Client: The site has an aspartate on a helix, right beside a binder aspartate. What are these proteins?

Consultant: The target is a Shewanella protein of the Tir chaperone (CesT) family, and the binder is a nanobody. All structures and binding changes here are computed, not measured.

Client: I number each chain sequentially, without an antibody scheme.

Target: MKNKKFTLLMMEFTQLVQGSSLLLDENHALLCDFDEMSCRIEDGVRVGLNDSILIMISMGGGPFQSEVALRINADFSLSSDGYIAQFQSEEYFFVRGIPLPEHPQALLKTLSNTLDIAKTLKQELSLHVAN

Starting nanobody: QVQLQESGGGLVQAGGSLRLSCAVSGITPGDYDAYWYRQAPGKQRELVAIITLSGFKWYADSAKGRFTISRDNTKNTVYLQMDNLKPEDTAVYYCNAASGDDFYWGQGTQVTVSS

In silico complex, binder last:
């Protein structure tokens, strides 16, 4: 069964936050831009996380050092409950898995907090860039 | 004992300006994210603007370039400057603060833009 709770939340969120930069893709993930920071929100079920969502904020392709990212991930005062990752590209993401929010305003609050953290981590990565 | 009180609404001609204020009490200044929402008759409530703890700002497409959100921590007040107002901006405007796991809402202030 498709996750109706996730789909409904994404629909309600797009009604709350109206704009041309909000798209649901063919897998029902939400693609959005907030102040030029690209984000992707998807159902955690795809990666085995029940009743959860994944929020992924792009921090760009570098030049960042993966060793610094690993140290940031271990520092809870910096990364909170998320982590920096690379997937199939050289692009770095801040990734956070959270329980499925109960309503679109709760999603917005969590997204706003996640964007602030990602912005801080991008700045921290930039301070340690090898030339 | 958290209270949010909006003010500054009213009747204005199209093309005019208004500044909304949201006086916040019961939350430490600068210790909350602030949002402006609006709801027109017969429509769903929609997000207009965000200002976060770190000063990140965001605006809905309908507001971008015309509205400016700001915060004055010495007065514990959040503002929405609305310029070049259009009749479609007519709505009740609500201030919202998010602190910790809690959400706090004001009572709303009416903005009416006449042609």
């Amino acid at each position: 069964m498709k996750n109706k709770k996730f789909t409904l939340l994404m629909m309600e969120f797009t009604q709350l936050v109206q704009g041309s930069s909000l798209l649901l893709d063919e897998n029902h993930a939400l693609l959005c831009d907030f102040d030029e920071m690209s984000c992707r929100i998807e159902d955690g079920v795809r990666v085995g996380l029940n009743d959860s969502i994944l929020i992924m904020i792009s921090m760009g392709g570098g030049p960042f050092q993966s060793e610094v990212a690993l140290r940031i991930n271990a520092d809870f005062s910096l990364s909170s409950d998320g982590y920096i990752a690379q997937f199939q590209s050289e692009e770095y993401f801040f990734v956070r898995g959270i329980p499925l929010p109960e309503h679109p305003q709760a999603l917005l609050k969590t997204l706003s907090n996640t964007l602030d953290i990602a912005k801080t981590l991008k700045q921290e990565l930039s301070l340690h860039v090898a030339n | 004992q958290v209270q949010l009180q909006e003010s500054g609404g009213g009747l204005v001609q199209a093309g005019g300006s208004l500044r909304l204020s949201c006086a916040v009490s019961g939350i430490t200044p600068g210790d909350y994210d602030a949002y402006w929402y609006r709801q027109a008759p017969g429509k769903q409530r929609e997000l207009v603007a965000i200002i976060t703890l770190s000063g990140f700002k965001w605006y809905a497409d309908s507001a971008k370039g015309r509205f400016t959100i700001s915060r004055d921590n010495t007065k514990n007040t959040v503002y929405l400057q609305m310029d070049n107002l259009k009749p479609e901006d007519t709505a009740v405007y609500y201030c919202n603060a998010a602190s910790g796991d809690d959400f706090y809402w004001g009572q709303g202030t009416q903005v009416t833009v006449s042609s």

My first mutation is phenylalanine 56 to isoleucine, in CDR2, where the ring rests on target Leu115.

Consultant: It is expected to help, and becomes the working design. Ile56 touches target Phe34 and Lys119 as well as Leu115, and binder Leu53 gains a backbone hydrogen bond to target Asp116. The smaller side chain may let the loop settle closer.

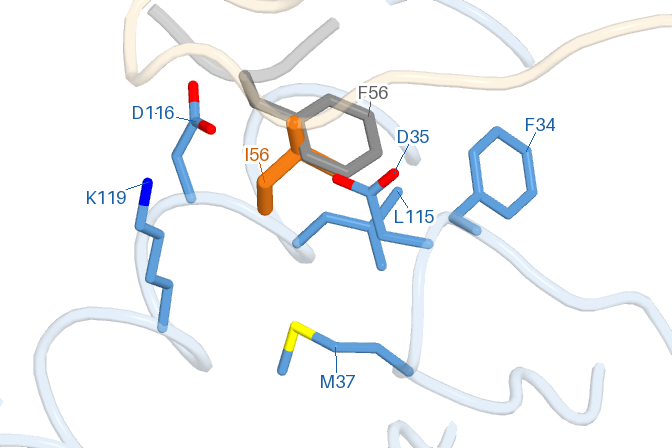
Phenylalanine 56 to isoleucine near Phe34, Leu115 and Lys119, with the old side chain gray, the new orange and target residues blue. The close-ups each come from a single predicted structure, whose polar contacts are dashed; the text goes by what most predictions agree on, which may be fewer bonds.

Client: What about phenylalanine 103 to isoleucine? That CDR3 ring lies against target Gln105 and Lys109.

Consultant: Predicted binding is about the same, so Phe103 stays. Isoleucine only grazes Gln105, but new backbone hydrogen bonds elsewhere may compensate.

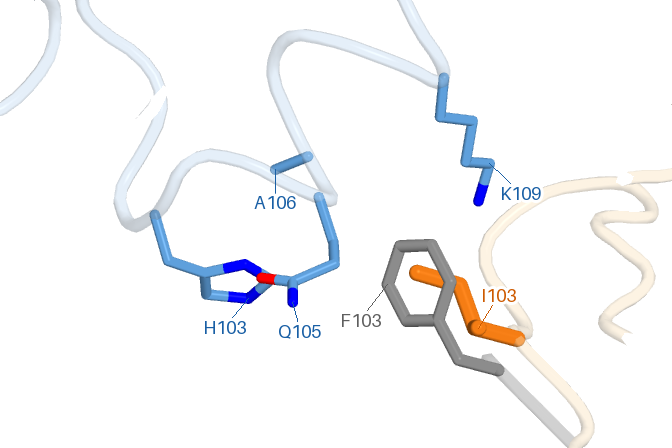
Phenylalanine 103 to isoleucine, beside target Gln105 and Lys109.

Client: In CDR1, Tyr35 packs against target Leu108. Suppose we take tyrosine 35 to valine.

Consultant: That makes a poorer predicted binder. Valine seems too short, hardly reaching Leu108, and binder Leu47 and Ile50 lose hydrophobic contacts too.

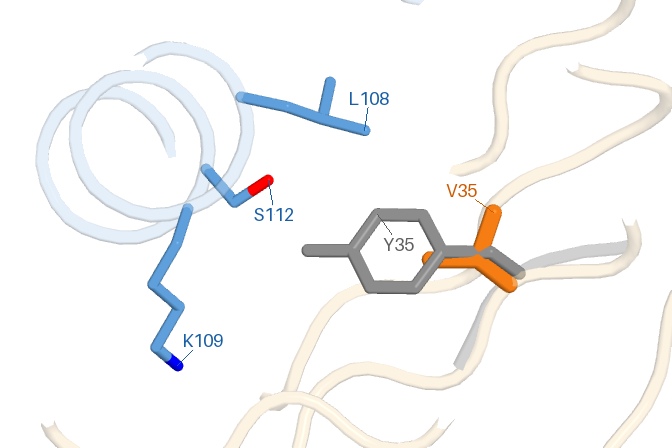
Tyrosine 35 to valine, near target Leu108 and Ser112.

Client: And tryptophan 58 to methionine? This CDR2 residue covers target Val17 and Phe34.

Consultant: It is expected to hurt badly. Methionine touches both, but binder Lys57 loses its backbone hydrogen bond with target Asp35, and Ile50 leaves Phe34. The broad, rigid ring probably braces its neighbors.

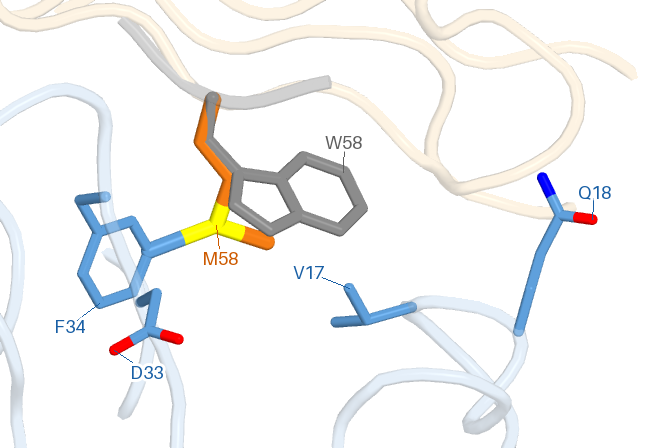
Tryptophan 58 to methionine, beside target Val17 and Phe34.

Client: The next step is isoleucine 50 to leucine, in CDR2, where the side chain contacts target Phe34 and Leu108.

Consultant: This is a better predicted binder, and we carry it forward. Leu50 keeps only Phe34, while binder Trp58 gains target Gln18 and Leu22. Moving the branch point may let the tryptophan seat more fully.

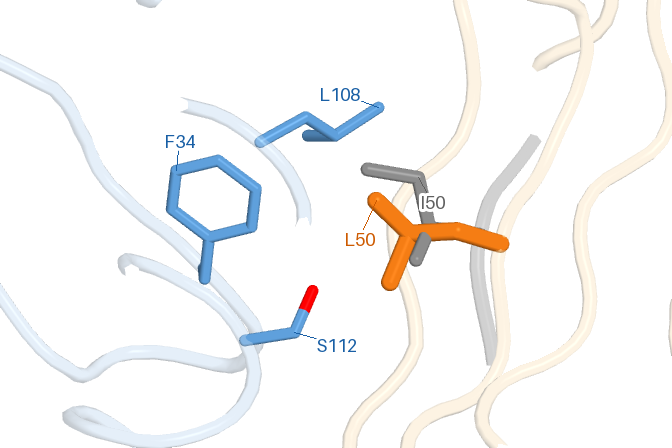
Isoleucine 50 to leucine, near target Phe34 and Leu108.

Client: Now two together: aspartate 33 to tryptophan in CDR1, and serine 54 to glutamate in CDR2. Binder Asp33 sits near target Asp116, while Ser54 hydrogen-bonds to Asp116 and Lys119.

Consultant: The pair is expected to help, and both join the working design. Trp33 lies along target Lys109, Ser112 and Asn113 and hydrogen-bonds to Asp116. Glu54 keeps the backbone bonds but loses serine's side-chain bond. Relieving charge repulsion at 33 is a plausible reason, though this step cannot divide the credit.

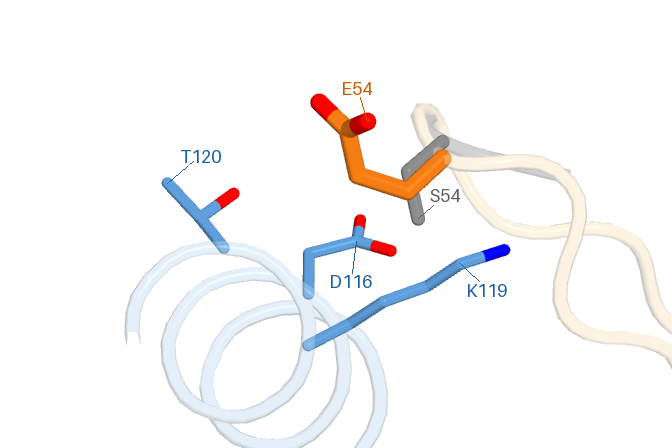
Serine 54 to glutamate, beside target Asp116, Lys119 and Thr120.

Client: What if we take tryptophan 33 to histidine, changing the ring that meets those helix residues?

Consultant: The prediction barely moves, and Trp33 remains. Histidine touches target Ser112 and Asn113 and hydrogen-bonds to Asn113 instead of Asp116. A smaller ring apparently suffices.

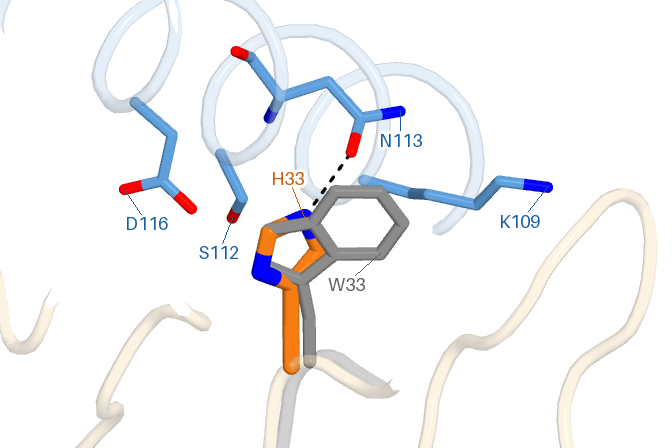
Tryptophan 33 to histidine, near target Ser112, Asn113 and Asp116.

Client: Gly55 in CDR2 just brushes target Asp35. How does glycine 55 to threonine fare?

Consultant: It is expected to make little difference, so glycine stays. Threonine only skims target Asp35 and Lys119, suggesting a peripheral position.

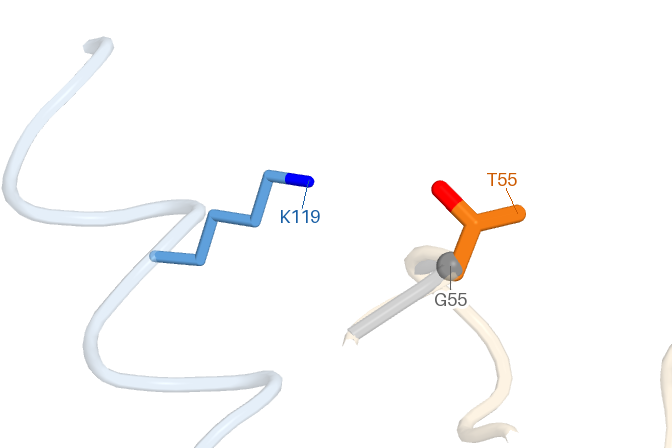
Glycine 55 to threonine, near target Lys119.

Client: Consider tryptophan 33 to phenylalanine, replacing the ring that hydrogen-bonds to target Asp116.

Consultant: Predicted binding holds level, and we keep tryptophan. Phenylalanine covers target Lys109, Ser112 and Asn113 without that bond, which therefore looks dispensable.

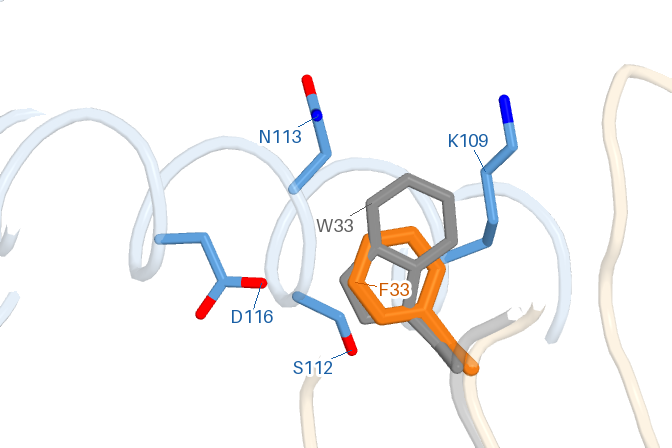
Tryptophan 33 to phenylalanine, along target Lys109, Ser112, Asn113 and Asp116.

Client: Binder Tyr35 now hydrogen-bonds to target Ser112 besides touching Leu108. What about tyrosine 35 to arginine?

Consultant: That is a far poorer predicted binder. Arginine still touches Leu108 but bonds to target Gln105 instead, and binder Trp58 loses Gln18 and Leu22. With valine also faring worse, the site seems to need the ring's shape as well as reach.

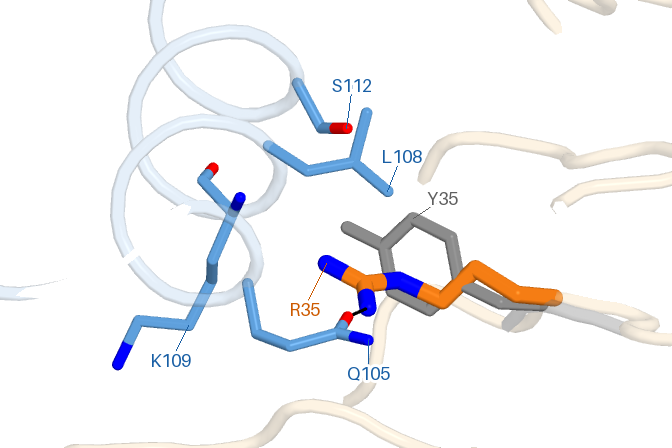
Tyrosine 35 to arginine, near target Gln105, Leu108 and Ser112.

Client: This step combines glycine 55 to arginine with tryptophan 58 to glutamine. Gly55 hardly contacts the target, while Trp58 spans its Val17, Gln18, Leu22 and Phe34.

Consultant: Together they are expected to hurt greatly. Arg55 finds no stable partner. Gln58 bonds to the backbone of target Asp33, but of the old contacts keeps only Phe34. Losing the ring is the likelier cause, given the methionine result, though arginine may contribute.

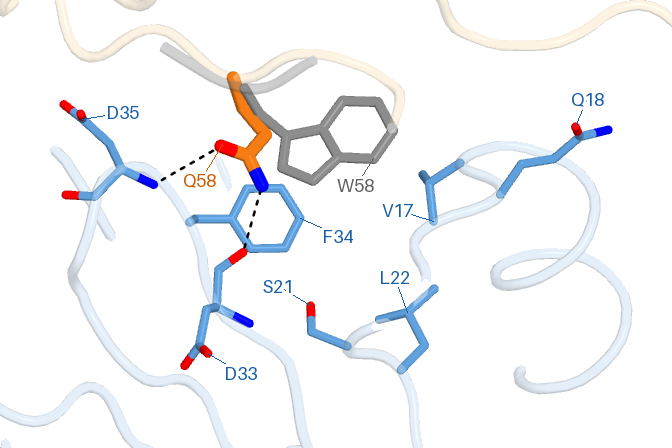
Tryptophan 58 to glutamine, near target Val17, Gln18, Leu22, Asp33 and Phe34.

Client: How about tryptophan 33 to leucine with leucine 53 to arginine? Trp33 lies along the target helix, and Leu53 in CDR2 bonds to its Asp116 through the backbone.

Consultant: The result is a comparable predicted binder, and neither is adopted. Leu33 touches target Lys109 and Ser112, while Arg53 keeps the backbone bond and adds a hydrogen bond to Asn113. One mutation could be offsetting the other.

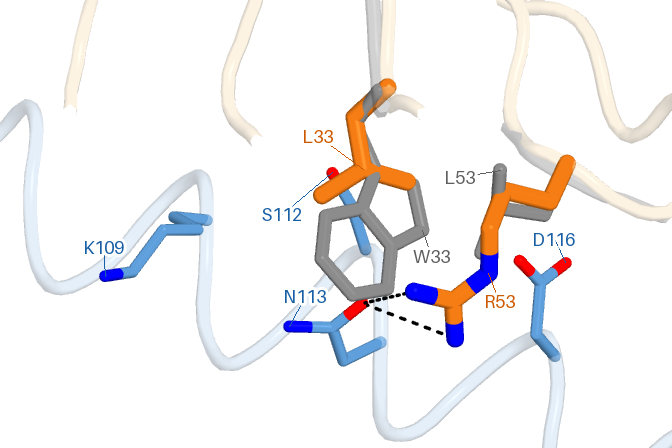
Tryptophan 33 to leucine and leucine 53 to arginine, near target Lys109, Ser112, Asn113 and Asp116.

Client: Binder Ile56 nestles among target Phe34, Leu115 and Lys119. What does isoleucine 56 to lysine do?

Consultant: It is expected to hurt severely, and no reliable bound arrangement emerges. Presumably a positive charge suits neither the hydrophobic patch nor the neighboring Lys119.

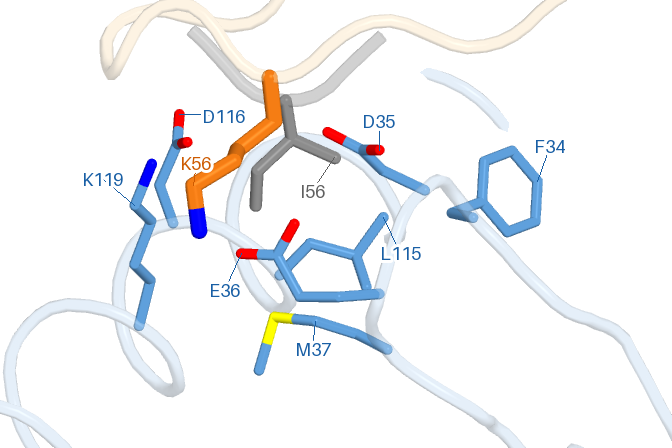
Isoleucine 56 to lysine, overlaid on the earlier design's pose, near target Phe34, Leu115 and Lys119.

Client: And glutamate 54 to asparagine? Glu54 rests on target Asp116 and makes backbone bonds to it and Lys119.

Consultant: Predicted binding is essentially unchanged, so Glu54 stays. Asparagine keeps those bonds and adds others, to target Thr120 and the Asp116 backbone, without evident benefit. The backbone probably matters more than the side chain here.

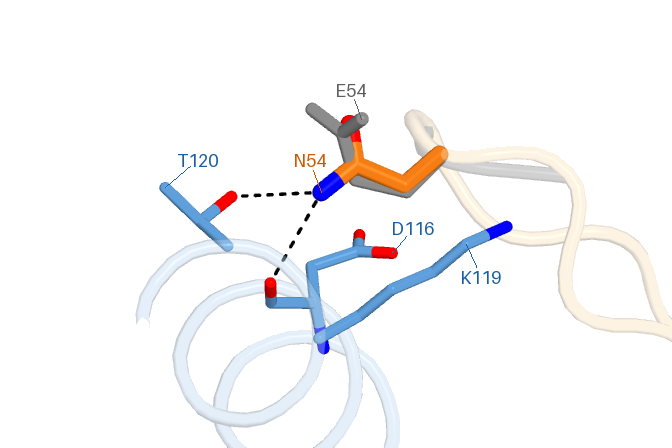
Glutamate 54 to asparagine, beside target Asp116, Lys119 and Thr120.

Client: Suppose we take tryptophan 33 to aspartate, restoring the original residue where the ring meets target Lys109, Ser112, Asn113 and Asp116.

Consultant: A much poorer predicted binder results. The ring's contacts vanish, like charges face each other again, and binder Leu50 and Trp58 lose contacts too. Since Glu54 is still present, this suggests that replacing binder Asp33 drove the earlier pair's gain.

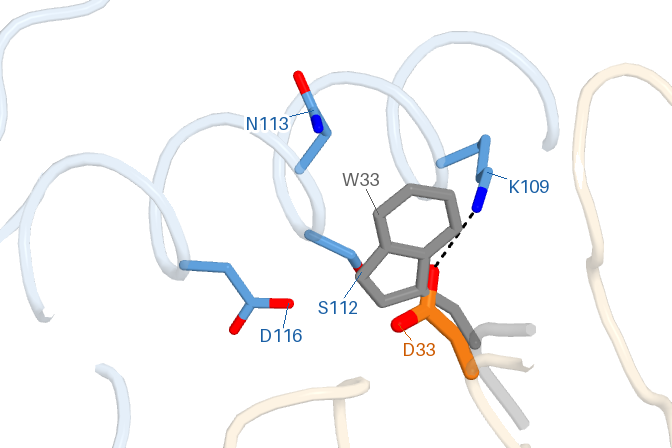
Tryptophan 33 to aspartate, near target Lys109, Ser112, Asn113 and Asp116.

Client: Thr52 in CDR2 packs against target Ser112 and Asp116, and hydrogen-bonds to the latter. What about threonine 52 to histidine?

Consultant: That is expected to hurt heavily. The complex has no dependable predicted pose, so I can only infer that the ring is too bulky for this spot.

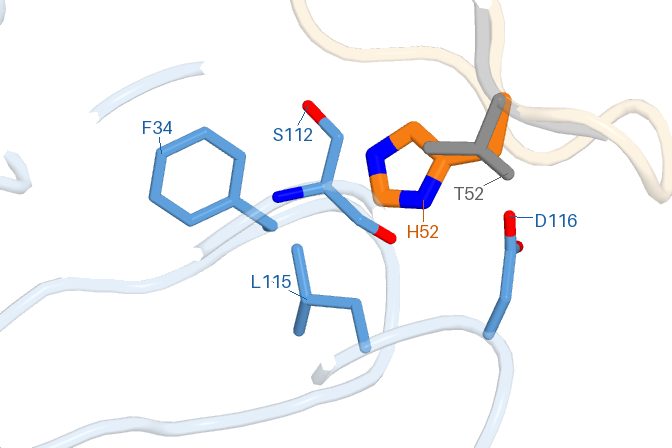
Threonine 52 to histidine, overlaid on the earlier design's pose, near target Ser112, Leu115 and Asp116.

Client: Which design comes out best overall?

Consultant: The working design with Trp33, Leu50, Glu54 and Ile56. It is a far better predicted binder than the start, with a confidently modelled interface.

Final nanobody: QVQLQESGGGLVQAGGSLRLSCAVSGITPGDYWAYWYRQAPGKQRELVALITLEGIKWYADSAKGRFTISRDNTKNTVYLQMDNLKPEDTAVYYCNAASGDDFYWGQGTQVTVSS

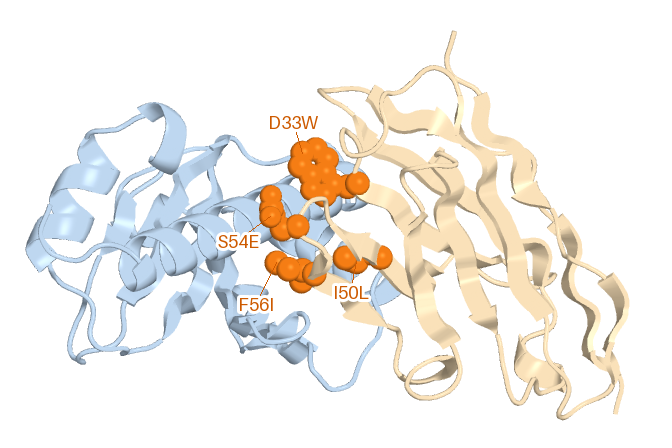
The whole final complex, with the target pale blue, the binder pale orange and the side chains that differ from the start as orange spheres.

Client: So what does this target want from a binder?

Consultant: The predictions favor hydrophobic cover around target Phe34: leucine at binder position 50, isoleucine at 56, and tryptophan at 58 reaching to target Val17, Gln18 and Leu22. Along the helix, they favor tyrosine at binder 35 against target Leu108 and Ser112, and an uncharged residue at 33, where tryptophan, phenylalanine and histidine do similarly. Target Asp116 is held by the binder's small Thr52 and the backbone of positions 53 and 54.

Binder positions 54, 55 and 103 tolerate some change. The predictions argue against aspartate at 33, lysine at 56, histidine's bulk at 52, and giving up the rings at 35 or 58.